Varying an antibody Fv against Fibrobacter VapC

The target is the tRNA(fMet)-specific endonuclease VapC from Fibrobacter.

Target sequence: MDKRFLLDSNLISELSKPQPNTNVLTNIQRFEPLCAISAITLQEALFGIELLPDGSRKNKLKEYVEIVKQKFDVFPYDATAAAYYAEVVAKCNKAGQPRPICDSQIAATALTNDLILVTRNSKDFEPIAKITPLKLENWFEA

Starting Fv, numbered sequentially along each chain: VH: QITLKESGPTLVKPTQTLTLTCTVSGFSLTSYRVNWIRQPPGKALEWLGVIRRDGITYYNAAFMSRLTITKDNSKNQVVLTMNNMDPVDTATYYCARTLGEGTSYEFAYWGQGTLVTVSS VL: DIQMTQSPSSLSASVGDRVTITCKASQDIEYFLAWYQQKPGKAPKLLIYDASNLHTGVPDRFSGSGYGTDFTFTISSLQPEDIATYFCQQDLATPYTFGQGTKLEIK

Backbone model:
């Protein structure tokens, strides 16, 4: 199925918990085949796992990430996204609103692939959303 | 100005393969997805499939076994190939582009369509 | 597949009348709904996207509303040039599916 939603790192982290947020679970149950992640989100998840001490917790999270990779398409950070990132983030910087690199790369991936960005932290994306067609949803809320 | 135009044969015999070309102008195939949609005479529109900017395709399961969509970004062409045509495949075939305002998949730009008749 | 059921199948009205067409989805599609106008021998024309947003250049006598499964399309004051077939489309999930259409005639 073609994809409609790009899940941010906080959605992926939430699904790894023993008792995930009920609203997140409901939306995942409805929309899972339409969901994807960015390569940047995958990078963040793998990096966080590599910081953990060797042991059963680290191994379980590695298994979880392999399941995530099987369930969700991973959209690359490509030249089209990089060009859009440069245009948008430069406008934000000139307006005195510097943007975190990873968040901005995720937003550029969503924009250039026609995806709705699903995040707990909508405020972090507001400066980008004000000057682009970026759509945001917060699946932690009803 | 954004345009799409379908070209190819208007008459096809049963069992033959249909090949239609959508030629686009005013946008890049490296930035936008293109869809194929058909309309049998007097009936509802049927979505056939899409090709993404990265070349990945999704097909309607009803046509998946005999449908191929390809593109050539440098020639601004998207090609529909549909095998084993049958008289029930008689329809007007459209290529269409989405609105392209981030997250919208509505078809804002359509070709004029080409009627393909499948008969002996 | 998500099925779109449209009513009525045909409609006859006078210039200046308020016209209402409904569309029902077989499952919750939130706001992922579009409305199109199609005149005989022509390609469809997008009127409304995301259930209620007017596409650029579309007259404001056209409007859409709804969320979830039940959607409404309205022409506030019918004009002679509005004779056409109107149909809805869900754009949440592939295969994207269309209503059968409503043929609008002017008395």
């Amino acid at each position: 199925m073609d994809k409609r939603f790009l899940l941010d790192s906080n959605l992926i982290s939430e699904l790894s918990k023993p008792q995930p947020n009920t609203n997140v679970l409901t939306n995942i149950q409805r929309f899972e085949p339409l969901c994807a992640i960015s390569a940047i989100t995958l990078q963040e998840a793998l990096f966080g796992i590599e910081l953990l001490p060797d042991g059963s917790r680290k191994n379980k999270l590695k298994e979880y990430v392999e399941i995530v990779k099987q369930k969700f398409d991973v959209f690359p950070y490509d030249a089209t996204a990089a060009a859009y990132y440069a245009e948008v983030v430069a406008k934000c910087n000139k307006a005195g609103q510097p943007r975190p690199i990873c968040d901005s790369q995720i937003a550029a991936t969503a924009l250039t692939n026609d995806l709705i960005l699903v995040t707990r932290n909508s405020k972090d994306f507001e400066p980008i959303a004000k000057i682009t067609p970026l759509k945001l949803e917060n699946w932690f809320e009803a | 100005q954004i345009t799409l135009k379908e070209s190819g044969p208007t008459l096809v015999k049963p069992t033959q393969t249909l090949t239609l070309t959508c030629t686009v102008s005013g946008f890049s195939l490296t930035s936008y997805r293109v869809n194929w949609i058909r309309q049998p005479p007097g009936k509802a529109l049927e979505w056939l499939g899409v090709i993404r900017r990265d070349g990945i395709t999704y097909y309607n399961a009803a046509f998946m076994s005999r449908l191929t969509i390809t593109k050539d970004n440098s020639k601004n062409q998207v090609v529909l190939t549909m095998n084993n045509m049958d008289p029930v495949d008689t329809a007007t075939y459209y290529c269409a582009r989405t609105l392209g305002e981030g997250t919208s998949y509505e078809f804002a730009y359509w070709g004029q369509g080409t009627l393909v008749t499948v008969s002996s | 597949d998500i099925q779109m059921t449209q009513s009525p199948s045909s409609l006859s009205a006078s210039v200046g009348d308020r016209v209402t067409i409904t569309c029902k989805a077989s499952q919750d599609i939130e706001y992922f709904l579009a409305w199109y106008q199609q005149k005989p021998g022509k390609a469809p024309k997008l009127l409304i996207y995301d259930a209620s947003n007017l596409h650029t250049g579309v007259p404001d006598r056209f409007s859409g509303s709804g969320y979830g499964t039940d959607f409404t399309f309205t022409i506030s004051s019918l004009q002679p040039e509005d004779i056409a077939t109107y149909f809805c489309q869900q754009d949440l999930a592939t295969p994207y599916t269309f209503g059968q259409g409503t043929k609008l005639e002017i008395k």

Every structure and outcome here comes from computer prediction, and none from a laboratory measurement.

Round 1 makes light E30R + F32N in CDR-L1. Light E30 forms a salt bridge with target R30 and rests against target F31, but lies near the similarly charged target E137. Light F32 packs against target R4, F5 and I116. The pair is predicted to be harmful, so the starting design remains the incumbent. The new arginine keeps the F31 contact and pairs with E137, while the asparagine only grazes R4. Lost aromatic packing is a plausible cause, though this round cannot separate the mutations.

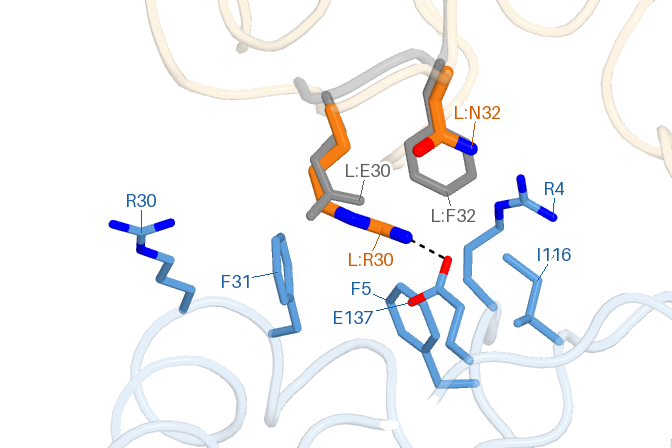
Light E30R + F32N near target R4, F5, R30, F31, I116 and E137, with old side chains gray, new ones orange and target residues blue. These views use one predicted model apiece and draw its polar contacts as dashes; the discussion ignores those that don't recur across predictions.

Round 2 tries heavy E101R in CDR-H3, where the glutamate only brushes target P133. The mutation is expected to reduce affinity and is dropped. The arginine makes marginal contact with target Y84 and D114. Nearby, heavy Y105 gains a hydrogen bond to target D2 but loses its packing against target R4 and its bond to the D114 backbone, so the cost may come indirectly from disturbing the loop.

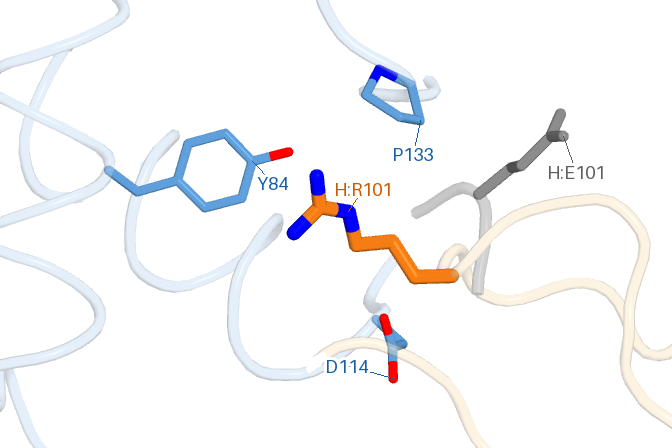
Heavy E101R with target Y84, D114 and P133.

Round 3 stays in CDR-H3 with heavy Y105R. The tyrosine hydrogen-bonds to the backbone of target K3 and D114 and lies against target R4 and D114. This change is expected to enhance affinity greatly, and the variant becomes the incumbent. Arginine retains the R4 packing and the D114 backbone bond while adding a salt bridge to target D2, and light D91 gains a salt bridge to R4. These charge pairs probably outweigh the repulsion between the new arginine and R4.

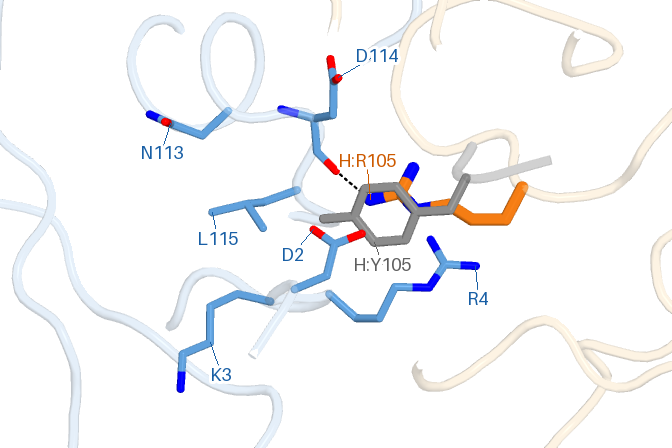
Heavy Y105R among target D2, K3, R4 and D114.

Round 4 introduces heavy G102R, at a CDR-H3 glycine that scarcely reaches target D114. It is predicted to be harmless but no improvement, and the incumbent stays. The arginine forms a salt bridge with D114, bonds to the target L111 backbone and leans on target L111 and P133. However, light D91 loses its salt bridge to target R4, which may cancel the gain.

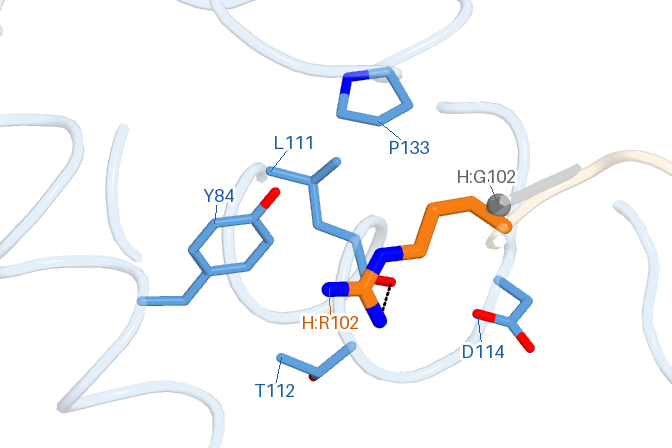
Heavy G102R beside target L111, D114 and P133.

Round 5 combines heavy R53K + T103P. In the incumbent, heavy R53 of CDR-H2 bonds to the backbone of target L111 and T112 and pairs with target D114. Heavy T103 of CDR-H3 contacts target L115 and I116, and its backbone bonds to target R4. Together the mutations are predicted to be helpful, and both are carried forward. Lysine keeps the D114 salt bridge and L111 bond and adds a hydrogen bond to target Y84. Proline preserves the R4 bond and sits against target I116 and K135. The lysine may fit better, or the proline may stiffen the loop, but neither can be credited alone.

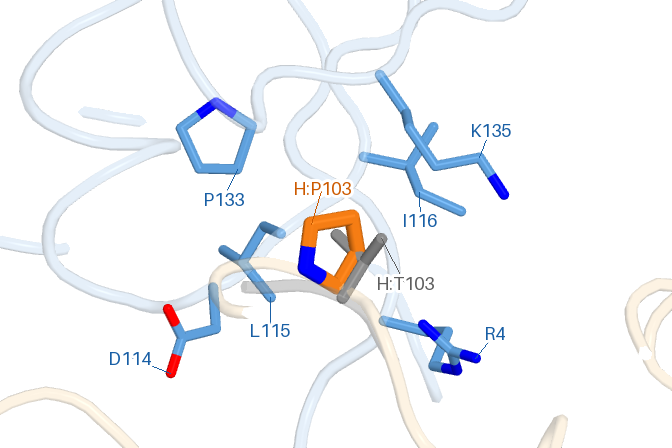
Heavy T103P with target R4, L115, I116 and K135.

Round 6 tests light L92D in CDR-L3. The leucine nestles against target F5, F31 and L34, and its backbone bonds to target R4. A large reduction in affinity is expected, and the incumbent is kept. The variant cannot be placed reliably on the target, so its contacts are unknown. A short, charged side chain is probably a poor substitute for leucine on this hydrophobic patch.

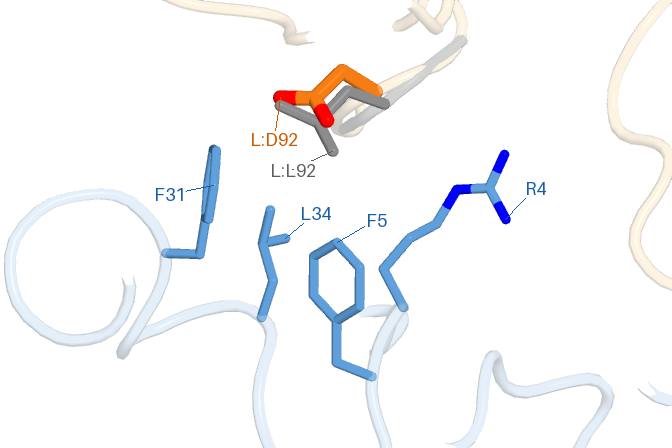
Light L92D, overlaid on the incumbent's pose, with target R4, F5, F31 and L34.

Round 7 applies heavy K53E + R105D. Heavy K53 pairs with target D114 and bonds to target Y84 and L111, while heavy R105 pairs with target D2 and also contacts target R4 and D114. The combination is predicted to be very harmful and is discarded. No dependable model of the complex emerges. Replacing salt bridges with acids facing acids is the likely problem, although each mutation's share is unknown.

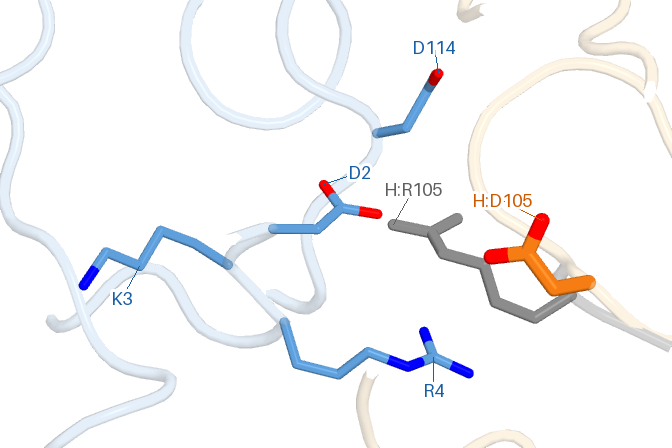
Heavy R105D, overlaid on the incumbent's pose, with target D2, K3, R4 and D114.

Round 8 makes light Y31N in CDR-L1, where the tyrosine touches and hydrogen-bonds to target E137. Predicted affinity is about the same, so the tyrosine stays. Asparagine has no consistent contact with the target, suggesting that the original interaction contributes little in this design.

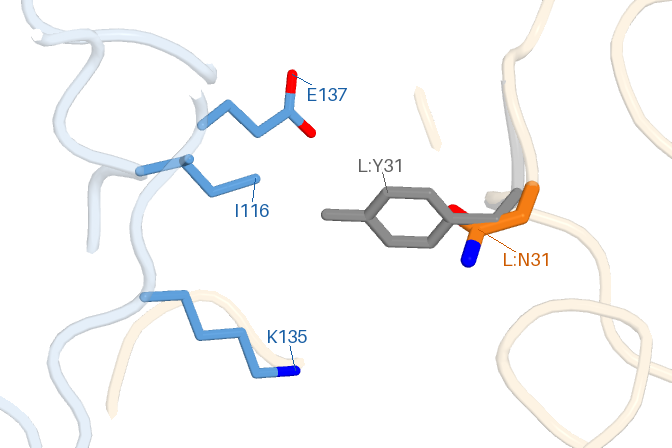
Light Y31N near target I116, K135 and E137.

Round 9 turns to heavy Y58E in CDR-H2, replacing a ring that rests on target M1 and D2. This is expected to reduce affinity, and it is not adopted. Glutamate still touches both residues and bonds to the D2 backbone, but brings its negative charge close to that aspartate. Heavy R52 trades a hydrogen bond to target N113 for a salt bridge with D2, and light D91 loses its salt bridge to target R4. The repulsion, perhaps with that lost bridge, could explain the result.

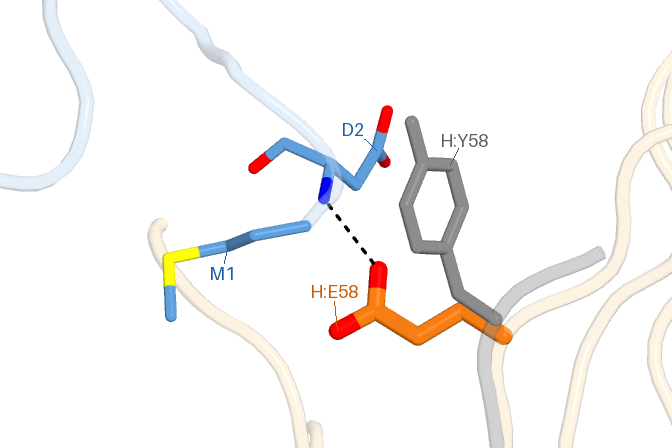
Heavy Y58E with target M1 and D2.

Round 10 replaces the same tyrosine, lying against target M1 and D2, through heavy Y58K. The mutation is predicted to be harmless, with no gain to displace the incumbent. Lysine contacts only D2, and heavy R52 makes the same trade as before. That trade alone is therefore unlikely to explain the glutamate's penalty.

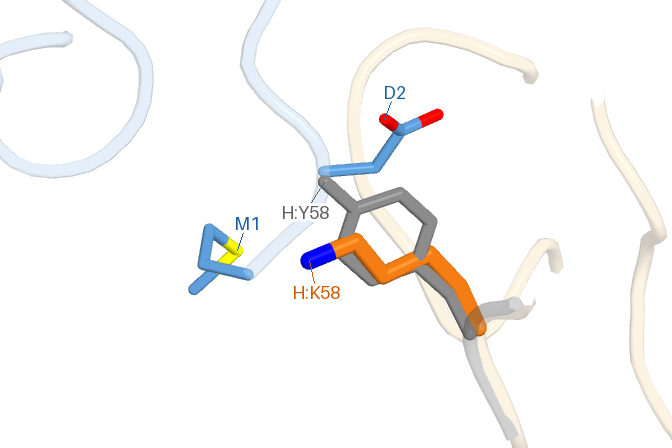
Heavy Y58K with target M1 and D2.

Round 11 tries light D50E in CDR-L2, where the aspartate forms a salt bridge with target K135. Little change in affinity is expected, and the aspartate is retained. Glutamate makes the same bridge, so the flexible lysine appears to accommodate either length of acid.

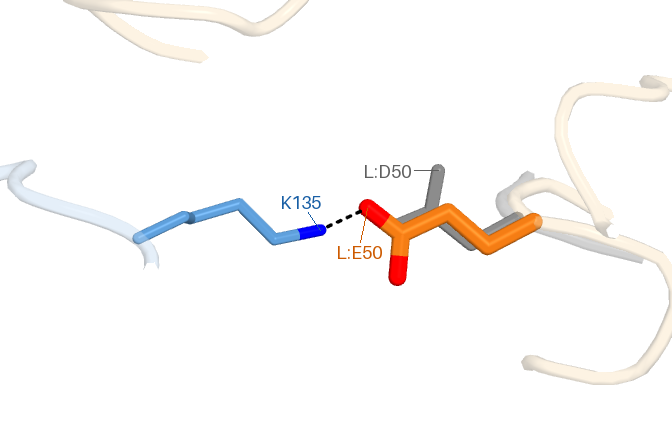
Light D50E beside target K135.

Round 12 makes light D28Q in CDR-L1. The aspartate lies against target R30 and forms a salt bridge with it. The swap is predicted to be neutral, leaving the incumbent in place. Glutamine keeps the contact without the charge pairing. The bridge may be worth little, as is common where water competes for the charges.

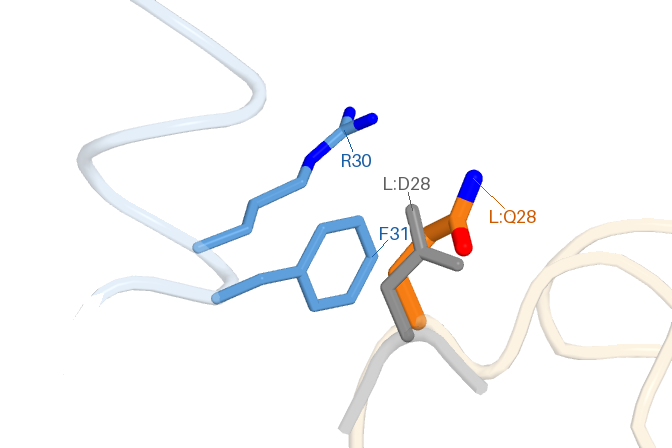
Light D28Q near target R30 and F31.

Round 13 tests heavy Y58I, again removing the ring from target M1 and D2. Affinity is expected to hold roughly steady, and the mutation is not carried forward. Isoleucine touches D2, light Y96 gains a hydrogen bond to D2, and heavy R52 loses its bond to target N113. With both lysine and isoleucine tolerated, the ring seems dispensable, and charge is the likelier reason for the glutamate result.

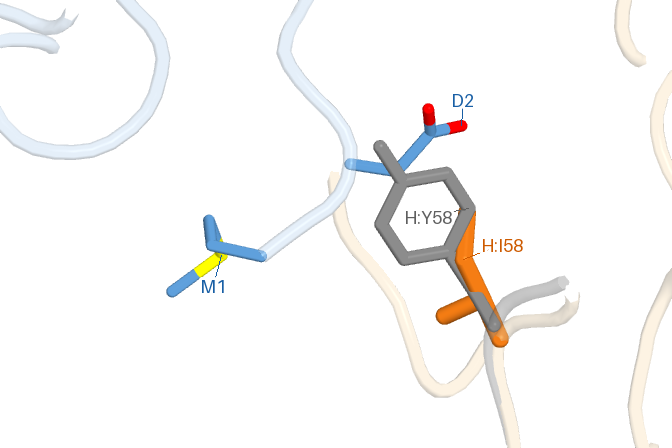
Heavy Y58I with target M1 and D2.

Round 14 pairs heavy G102L + light L92D. The glycine skims target D114 and P133, while the leucine covers target F5, F31 and L34 and bonds through its backbone to target R4. The pair is predicted to be strongly harmful, so the incumbent stands. The modelled placement is too uncertain to give contacts. Light L92D had a similar effect alone and could account for this one; heavy G102L does not rescue it, and its own effect is unknown.

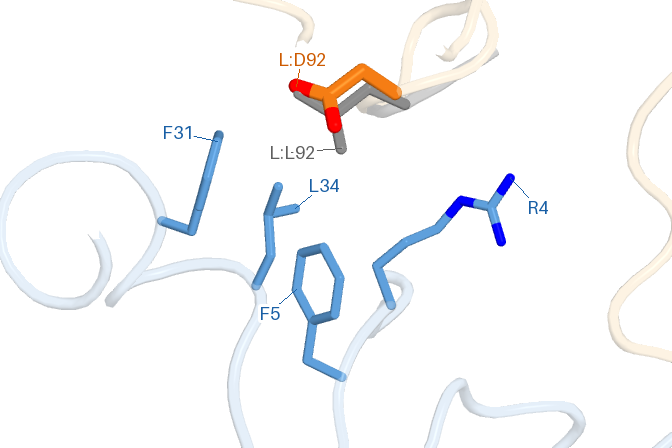
Light L92D of the paired variant, overlaid on the incumbent's pose, with target R4, F5, F31 and L34.

Round 15 makes light E30R by itself. In the incumbent, the glutamate touches target F31 and sits close to the negative target E137. The mutation is expected to enhance affinity and is kept. Arginine preserves the F31 contact and turns the repulsion into a salt bridge, the likely source of the gain. Heavy R105 also gains a bond to the target K3 backbone, while light Y31 stops packing against E137. This points to light F32N as the liability in round 1, although the heavy chain has changed since then.

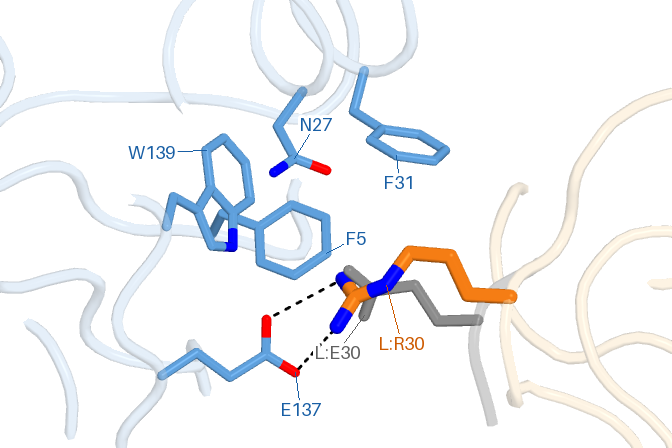
Light E30R with target F31 and E137.

The best design overall carries heavy R53K + T103P + Y105R and light E30R, and it is predicted to bind far better than the start.

Final sequence: VH: QITLKESGPTLVKPTQTLTLTCTVSGFSLTSYRVNWIRQPPGKALEWLGVIRKDGITYYNAAFMSRLTITKDNSKNQVVLTMNNMDPVDTATYYCARTLGEGPSREFAYWGQGTLVTVSS VL: DIQMTQSPSSLSASVGDRVTITCKASQDIRYFLAWYQQKPGKAPKLLIYDASNLHTGVPDRFSGSGYGTDFTFTISSLQPEDIATYFCQQDLATPYTFGQGTKLEIK

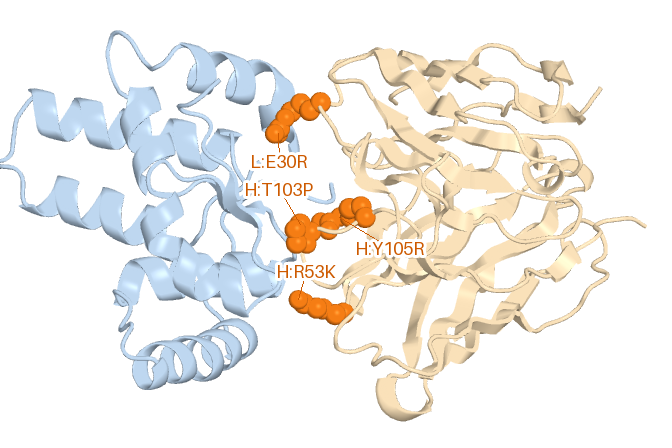
The whole final complex, with the target pale blue, the binder pale orange and side chains that differ from the start as orange spheres.

The predictions favor positive side chains facing this target's acids: arginine at heavy 105 for target D2, lysine at heavy 53 for target D114, and arginine at light 30 for target E137. Heavy R33, never varied, also pairs with D2 and D114. The lysine is favored together with proline at heavy 103, which lies against target I116 and K135. The predictions also favor keeping hydrophobic side chains at light L92, over target F5, F31 and L34, and probably at light F32, against target R4, F5 and I116.

There is more freedom at light 28, 31 and 50 and heavy 58 and 102, each of which accepts at least one substitution with little predicted effect. The changes to avoid are an acid at light 92 or heavy 58, acids at heavy 53 and 105 together, arginine at heavy 101, and probably a small polar residue at light 32.